# Fitting a nanobody to a Chitinophagaceae transporter

A surface rich in alanine offers few large side chains to grip, and scattered charges and exposed backbone complicate the fit. That was the problem posed by this site on a transporter from Chitinophagaceae, where helices lie among loops and strands. The binder was a 113-residue nanobody. All structures and effects on binding described here came from computation rather than experiment.

Target sequence: MTIKKLIPVLMITGAIAMTMPSCKSKVADTDVKAKVEAVMIPGVTVDVKDGVVTLNGAVTSDADKASAEAAVKALDEKSGVKSVVNNITVAAPAPPPPASVTTTLDAATQQKVNDGLKDIKGVTVTYTVDPATNKDKAVVSGEVTKADRVKIMQILASAKVKSDVSNLKDKK

Starting nanobody: QVQLQESGGGLVQAGGSLRLSCAASGNSDSLNLLGWYRQAPGKEREFVAAIIRDGGTAYADSVKGRFTISRDNAKNTVYLQMNSLKPEDTAVYYCASLRFDYWGQGTQVTVSS

Structure prediction before any mutation:
Amino acid sequence: MTIKKLIPVLMITGAIAMTMPSCKSKVADTDVKAKVEAVMIPGVTVDVKDGVVTLNGAVTSDADKASAEAAVKALDEKSGVKSVVNNITVAAPAPPPPASVTTTLDAATQQKVNDGLKDIKGVTVTYTVDPATNKDKAVVSGEVTKADRVKIMQILASAKVKSDVSNLKDKK
Amino acid sequence: QVQLQESGGGLVQAGGSLRLSCAASGNSDSLNLLGWYRQAPGKEREFVAAIIRDGGTAYADSVKGRFTISRDNAKNTVYLQMNSLKPEDTAVYYCASLRFDYWGQGTQVTVSS
């Protein structure tokens, strides 16, 4: 009984049923706005009319402007978003990145190792970072000459990076 | 209140692949919208990809078709699968809780020619 009432409601839009897909959900603009606001970044105001989401306000970087639009686009079509108008302005240079949580193998150390190794053909490095267990390490793999293996080991030692070279093979 | 820890950066040759991981903790609202940014030397930070809890995704045009963002809600972990890497993808990659402006420490990705 109750279920049958829901089905006829979808079909009652008679002439519209000939011109509209029946699977299209009807989401009120206030509901769309609430869903967008749940994923919206600070500094952005949201207006919705007929499923068109308009973003206004100011952010401090082009990256944040892109994030705001991306957040809306990540919502599925069932959310009721038809399109996005991004009127956000970018004010002032971006602030520096926030203070980081301490790790023993930070991005600067990773960069130093990568820079030392980037000219060696056949080497791949992946960093496992797990400060909770103190098992941060460089996992080194690939095929390199014996001379290049020595250089790799010297670079890792000078950077004081724990390493796993078990998958690093000697070329010829 | 939110903690984000990246791993999986590294050094690969052009055309190679890397998979970044971001272990996140915090309340449910803080973890609804997660994403990746990157910053190359001498450049401004740029948006890479975002994912919401229900699995909806968005990508920067420069990475569409090559990068895939995913998440495991049971582990509160976000991944970035990076395929067909190019030297211009070289950057520090940051995991972020985008709604509340929380950031990880970053992981270095270097793509050599």

Numbering runs sequentially along each chain, with no antibody scheme. Every mutation was made in the nanobody, and each design was compared with the template, the best design up to that point.

## Design 1: leucine 33 to glutamine, arginine 99 to isoleucine

Leu33 in CDR1 rested on the target's Val39 and Ala71. Arg99 in CDR3 lay against the target's Ala38 and Val39 and hydrogen-bonded to the Ala38 backbone. In our computational screen, the pair was predicted to weaken binding. No reliable pose emerged, and neither mutation could be blamed individually. The template was kept.

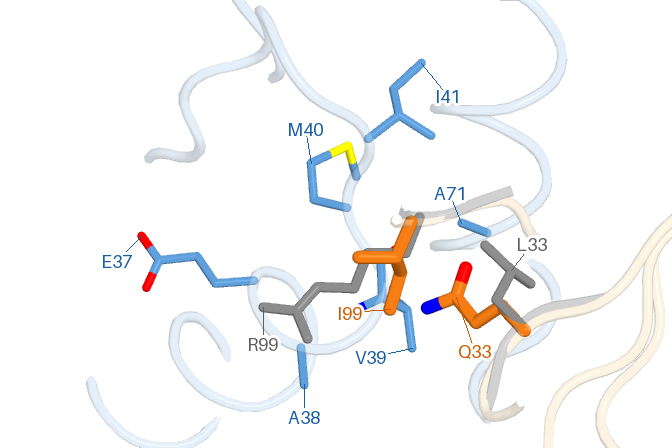
Leucine 33 to glutamine and arginine 99 to isoleucine, overlaid on the template's pose near target Ala38, Val39 and Ala71, with old side chains gray, new ones orange and target residues blue. These views use one predicted model apiece and draw its polar contacts as dashes; the text follows the consensus of the predictions, so the two can differ.

## Design 2: leucine 33 to aspartate, arginine 99 to asparagine

The same two residues, which shared the target's Val39, were both made short and polar. Predicted affinity turned out lower, and the design was dropped. Its placement was uncertain, though a carboxylate would plausibly suit this nonpolar patch poorly.

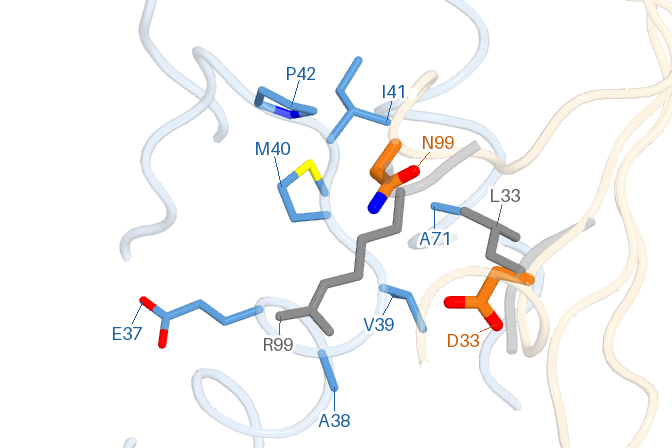
Leucine 33 to aspartate and arginine 99 to asparagine, overlaid on the template's pose near target Ala38, Val39 and Ala71.

## Design 3: alanine 58 to tryptophan

Ala58 in CDR2 sat against the target's Ala70. Once tryptophan was introduced, the nanobody became a weaker binder in the model, and alanine stayed. There was no dependable pose to inspect, but an indole may be too large so close to the helix.

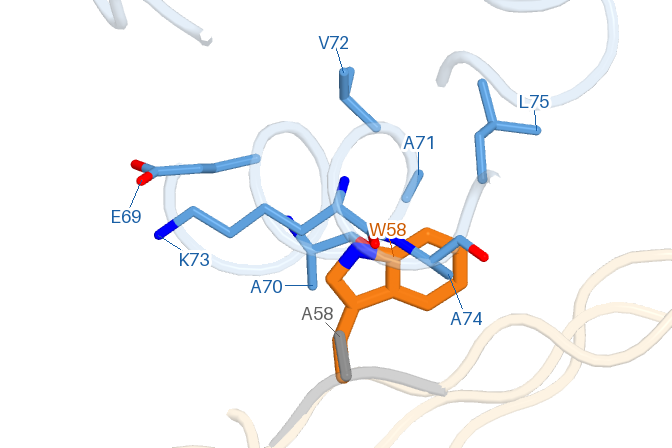
Alanine 58 to tryptophan, overlaid on the template's pose near target Ala70, Lys73 and Ala74.

## Design 4: arginine 99 to leucine

Here Arg99, with its hydrogen bond to the target's Ala38 backbone, was changed alone. Predicted binding went down, and the mutation was discarded. The pose was unresolved. Leucine cannot donate a side-chain hydrogen bond, and neither it nor the earlier isoleucine and asparagine has arginine's reach, so length and a polar tip probably both mattered.

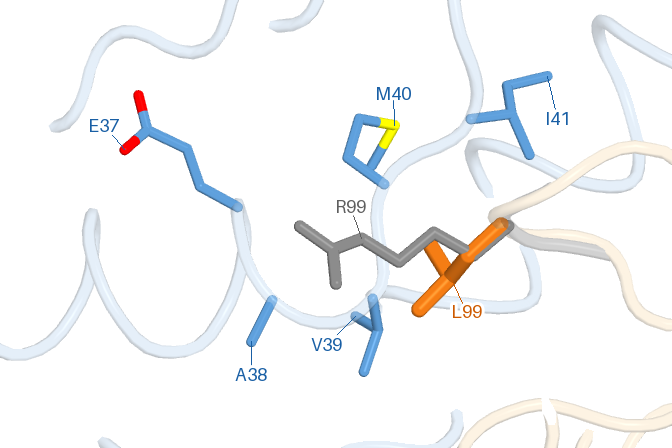
Arginine 99 to leucine, overlaid on the template's pose near target Glu37, Ala38 and Val39.

## Design 5: glycine 56 to tryptophan, leucine 98 to phenylalanine

Gly56 in CDR2 grazed the target's Ala74, while Leu98 in CDR3 brushed its Ile41 and Ser67. The screen predicted that this pair would weaken binding, so the template stood. No trustworthy complex was obtained. Replacing glycine may have strained the loop, but the two effects could not be separated.

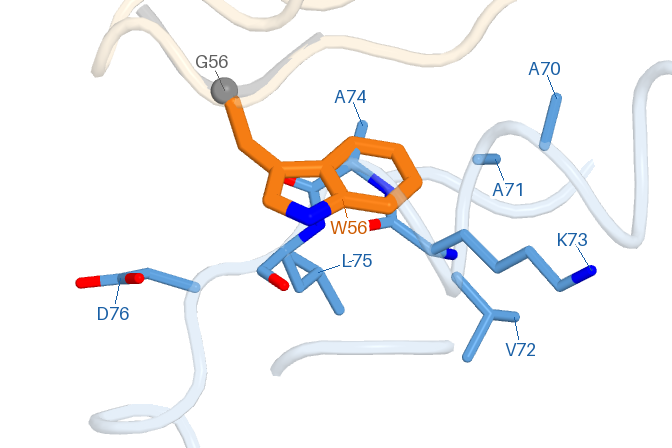
Glycine 56 to tryptophan, overlaid on the template's pose near target Lys73, Ala74 and Leu75.

## Design 6: threonine 57 to isoleucine, arginine 99 to leucine

Thr57 in CDR2 made only slight contact with the target's Lys73 and Ala74, and Arg99 lay on its Ala38 and Val39. Computed affinity turned out lower, again without a credible pose, and the design was set aside. Leucine at 99 had already been unfavorable alone, so this said little about isoleucine at 57.

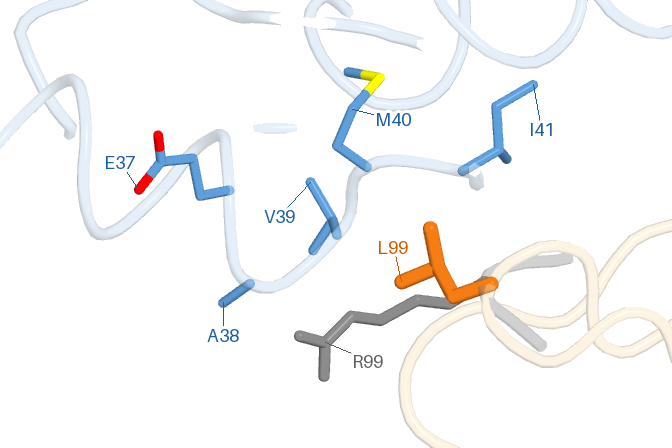
Arginine 99 to leucine, overlaid on the template's pose near target Ala38, Val39 and Met40.

## Design 7: aspartate 101 to arginine

Asp101 in CDR3 had no consistent contact with the target. With arginine in its place, the nanobody became a tighter predicted binder and the new template. Arg101 formed a salt bridge with the target's Asp64, which also gained a hydrogen bond from the nanobody's Tyr37. Reversing the charge near this acidic residue probably supplied an attraction that aspartate could not.

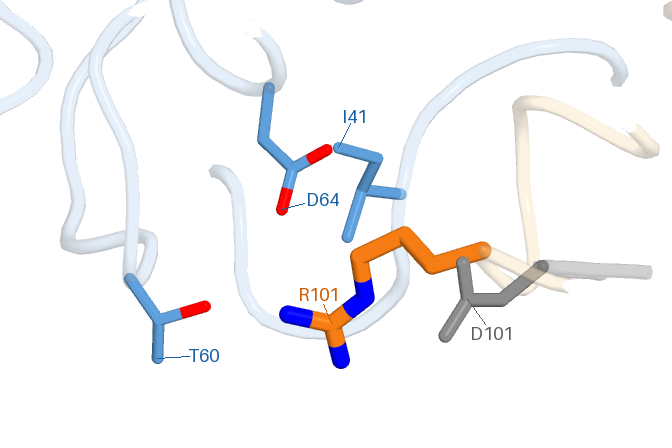
Aspartate 101 to arginine, with target Ile41, Thr60 and Asp64.

## Design 8: alanine 50 to leucine, leucine 98 to phenylalanine

Ala50 in CDR2 made no lasting contact, and Leu98 only skimmed the target's Ile41 and Ser67. Predicted binding went up, and both mutations were carried forward. Leu50 reached the target's Ala70 and Ala71, and Phe98 settled on its Ser67, although the nanobody's Leu33 lost Ala71. Together they probably filled space over the helix's small side chains. Phe98 had also appeared in the unfavorable design 5, so its effect may have depended on its surroundings.

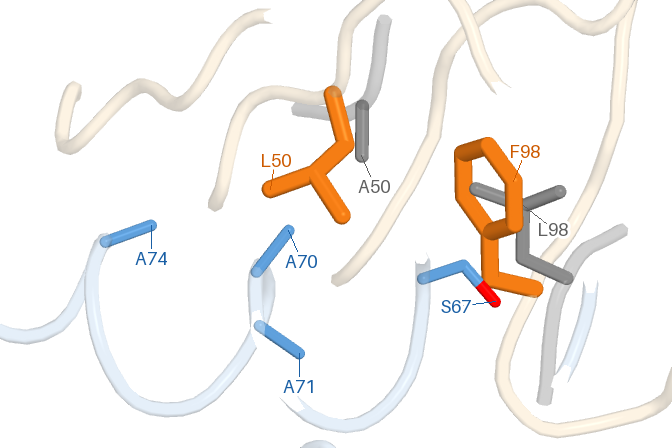
Alanine 50 to leucine and leucine 98 to phenylalanine, with target Ser67, Ala70 and Ala71.

## Design 9: leucine 50 to tyrosine

Leu50 covered the target's Ala70 and Ala71. In the screen, tyrosine was predicted to weaken binding greatly, and leucine was retained. Tyr50 hydrogen-bonded to the target backbone at Ser67 and Ala71, but the nanobody's Leu33 lost Val39 and its Ile52 lost Ala74 and Leu75. The ring apparently made its own contacts at the expense of its neighbors.

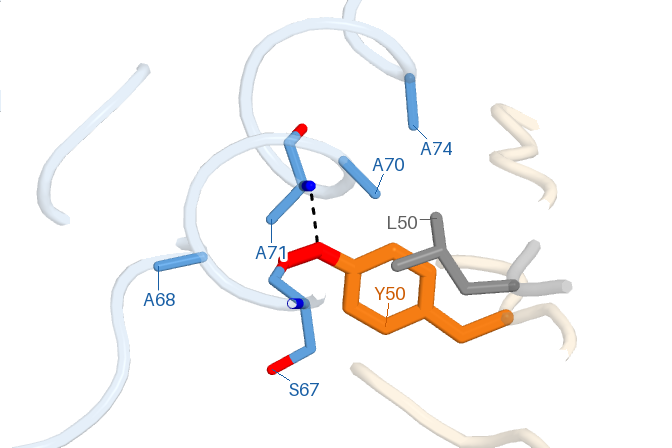
Leucine 50 to tyrosine, with target Ser67, Ala70, Ala71 and Ala74.

## Design 10: isoleucine 52 to threonine

Ile52 in CDR2 nestled against the target's Val39, Ala74 and Leu75. Modelled affinity turned out essentially unchanged, and isoleucine stayed. Thr52 only grazed Ala74, while the nanobody's Leu33 and Tyr37 regained packing on the target's Ala71 and Ser67, respectively, perhaps offsetting the loss.

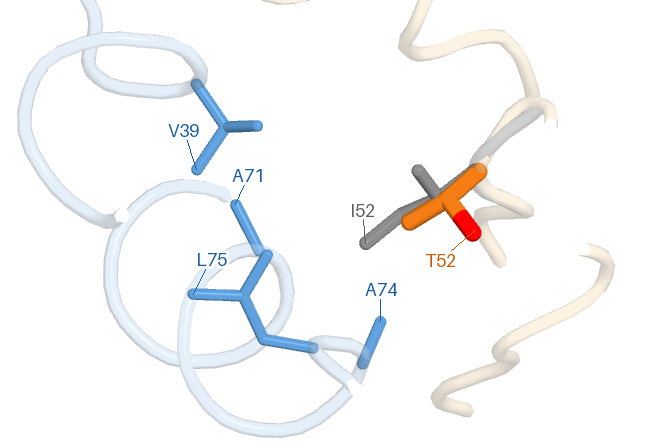
Isoleucine 52 to threonine, with target Val39, Ala74 and Leu75.

## Design 11: threonine 57 to methionine

Thr57 lay at the margin, in faint contact with the target's Ala74. With methionine introduced, predicted binding was neither appreciably tighter nor weaker, and the template was kept. Met57 touched Ala74 just as lightly, suggesting that the extra length found nothing to cover.

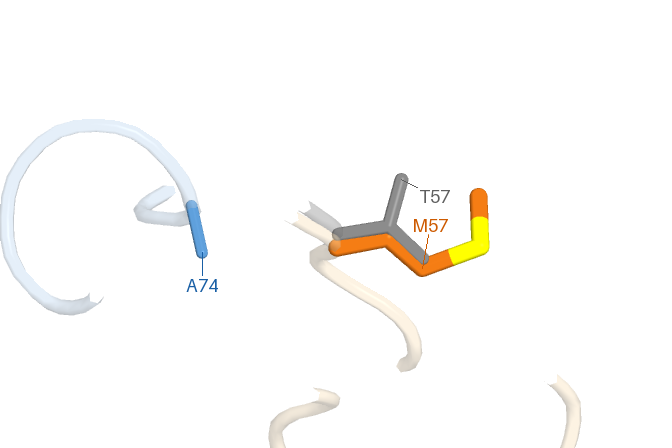
Threonine 57 to methionine, with target Ala74.

## Design 12: arginine 101 to lysine

Arg101 held the salt bridge to the target's Asp64. Predicted binding stayed about level, and arginine remained. Lys101 preserved the bridge and also leaned on the target's Pro42. Positive charge on a long side chain therefore seemed to matter more than the particular group carrying it.

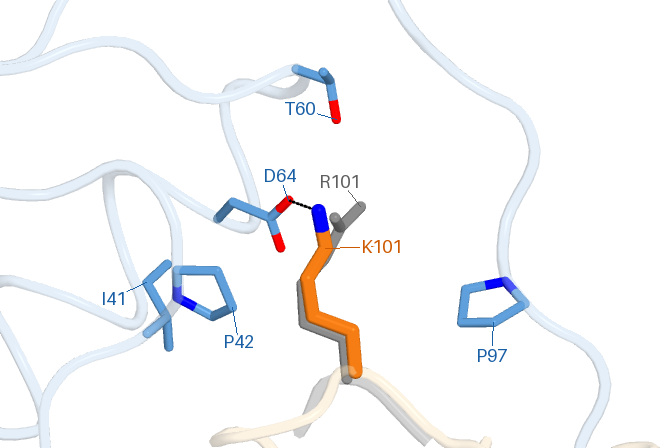
Arginine 101 to lysine, with target Pro42, Thr60 and Asp64.

## Design 13: leucine 33 to phenylalanine

In this template, Leu33 rested on the target's Val39. Our screen predicted that phenylalanine would weaken binding, so it was not adopted. Phe33 touched both Val39 and Ala71, and the nanobody's distant Gln5 lost the target's Val129. These contacts did not clearly explain the decline.

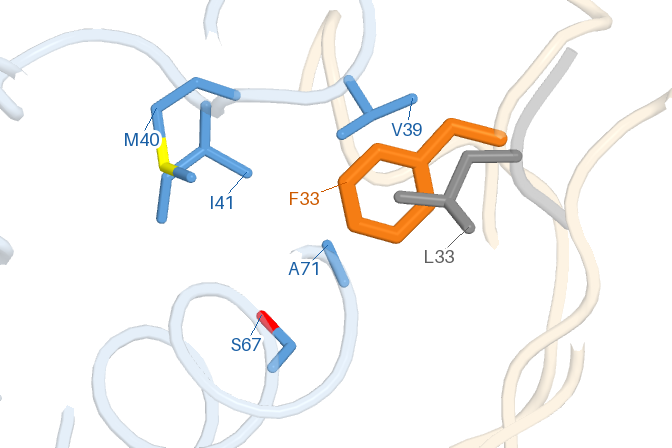
Leucine 33 to phenylalanine, with target Val39, Ile41 and Ala71.

## Design 14: phenylalanine 100 to isoleucine

Phe100 in CDR3 had no persistent partner on the target. Predicted affinity turned out higher, and this design became the template. Ile100 merely brushed the target's Pro42, but the neighboring Arg99 gained a hydrogen bond to the target's Glu37 backbone. The benefit may have been indirect, with the smaller residue letting the loop settle differently.

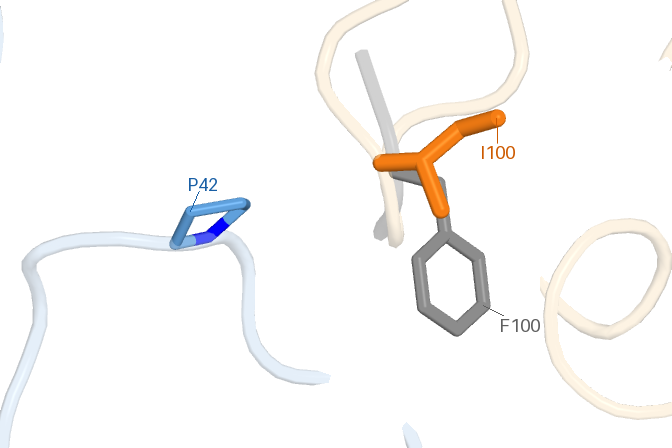
Phenylalanine 100 to isoleucine, with target Pro42.

## Design 15: phenylalanine 98 to methionine

Phe98 lay over the target's Ser67. Once methionine replaced it, the modelled nanobody bound about as well as before, and phenylalanine was kept. Met98 maintained that contact, so a ring seemed unnecessary. The nanobody's Trp103 gained contacts with the target's Pro96 and Ser100, while its Leu33 and Ile52 lost some packing.

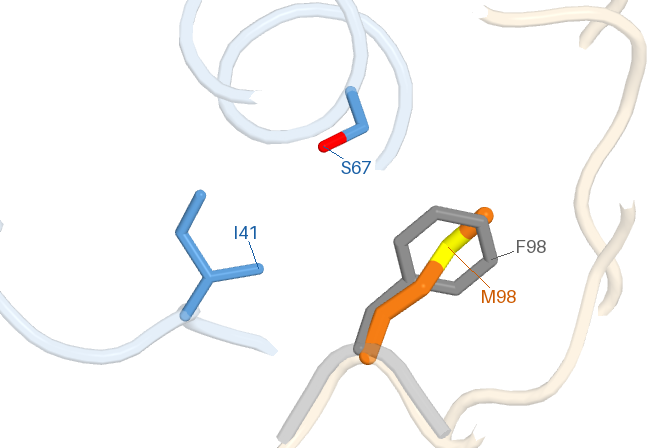
Phenylalanine 98 to methionine, with target Ile41 and Ser67.

## Design 16: leucine 50 to phenylalanine, tyrosine 102 to tryptophan

Leu50 now spanned the target's Ser67, Ala70 and Ala71, and Tyr102 in CDR3 touched its Ser100. Predicted binding fell sharply, and the pair was rejected. Trp102 shifted to the target's Pro98. Phe50 additionally reached Ala74, but the nanobody's Phe47 lost Ala66 and Ser67, and its Ala58 lost Ala74. This resembled design 9, suggesting that a ring at 50 displaced its neighbors.

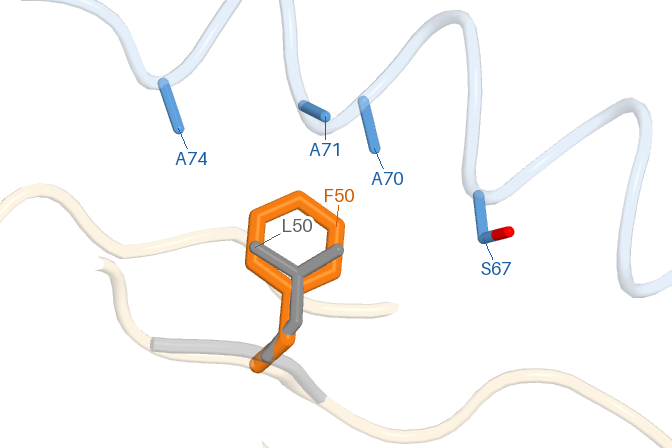
Leucine 50 to phenylalanine, with target Ser67, Ala70, Ala71 and Ala74.

## Design 17: tyrosine 102 to tryptophan

Tyr102, resting on the target's Ser100, was changed alone. The screen predicted roughly unchanged binding, and tyrosine stayed. Trp102 spread across the target's Pro98, Ala99 and Ser100 without evident benefit. This pointed to Phe50 as the main liability in design 16.

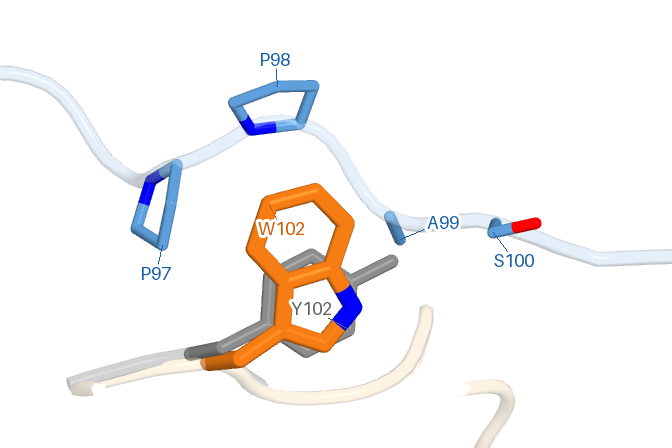
Tyrosine 102 to tryptophan, with target Pro98, Ala99 and Ser100.

## The resulting nanobody

Design 14 was the best overall, with a confidently modelled interface and far better predicted binding than the start. It carried alanine 50 to leucine, leucine 98 to phenylalanine, phenylalanine 100 to isoleucine and aspartate 101 to arginine.

Final sequence: QVQLQESGGGLVQAGGSLRLSCAASGNSDSLNLLGWYRQAPGKEREFVALIIRDGGTAYADSVKGRFTISRDNAKNTVYLQMNSLKPEDTAVYYCASFRIRYWGQGTQVTVSS

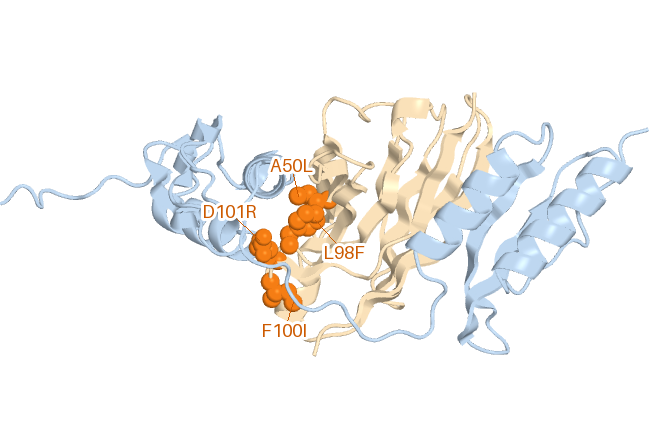
The whole final complex, with the target pale blue, the nanobody pale orange and the side chains that differ from the start as orange spheres.

## What this target wants from a binder

The predictions favored arginine at nanobody position 99, reaching the target backbone at Glu37, Ala38 and Met40, and arginine or lysine at 101, facing Asp64. Over the alanine-rich helix, they favored leucine at 50 together with phenylalanine or methionine at 98, alongside the original Leu33 and small Ala58. Isoleucine was preferred to phenylalanine at 100, while the single mutations at 52, 57 and 102 made little difference.

The untested framework also carried much of the modelled interface. The nanobody's Gly8, Gly9 and Leu11 paired backbones with the target strand at Val125 and Tyr127. Its Tyr37, Arg45 and Phe47 met the helix around Asp64 and Ser67, and its Thr107, Gln108 and Thr110 hydrogen-bonded to the target's Gln110 or Asn114.

The predictions argued against shortening Arg99, keeping an acid at 101, or placing aromatic rings at 33, 58 and especially 50. They favored moderately sized nonpolar side chains that cover the helix while leaving neighboring contacts in place.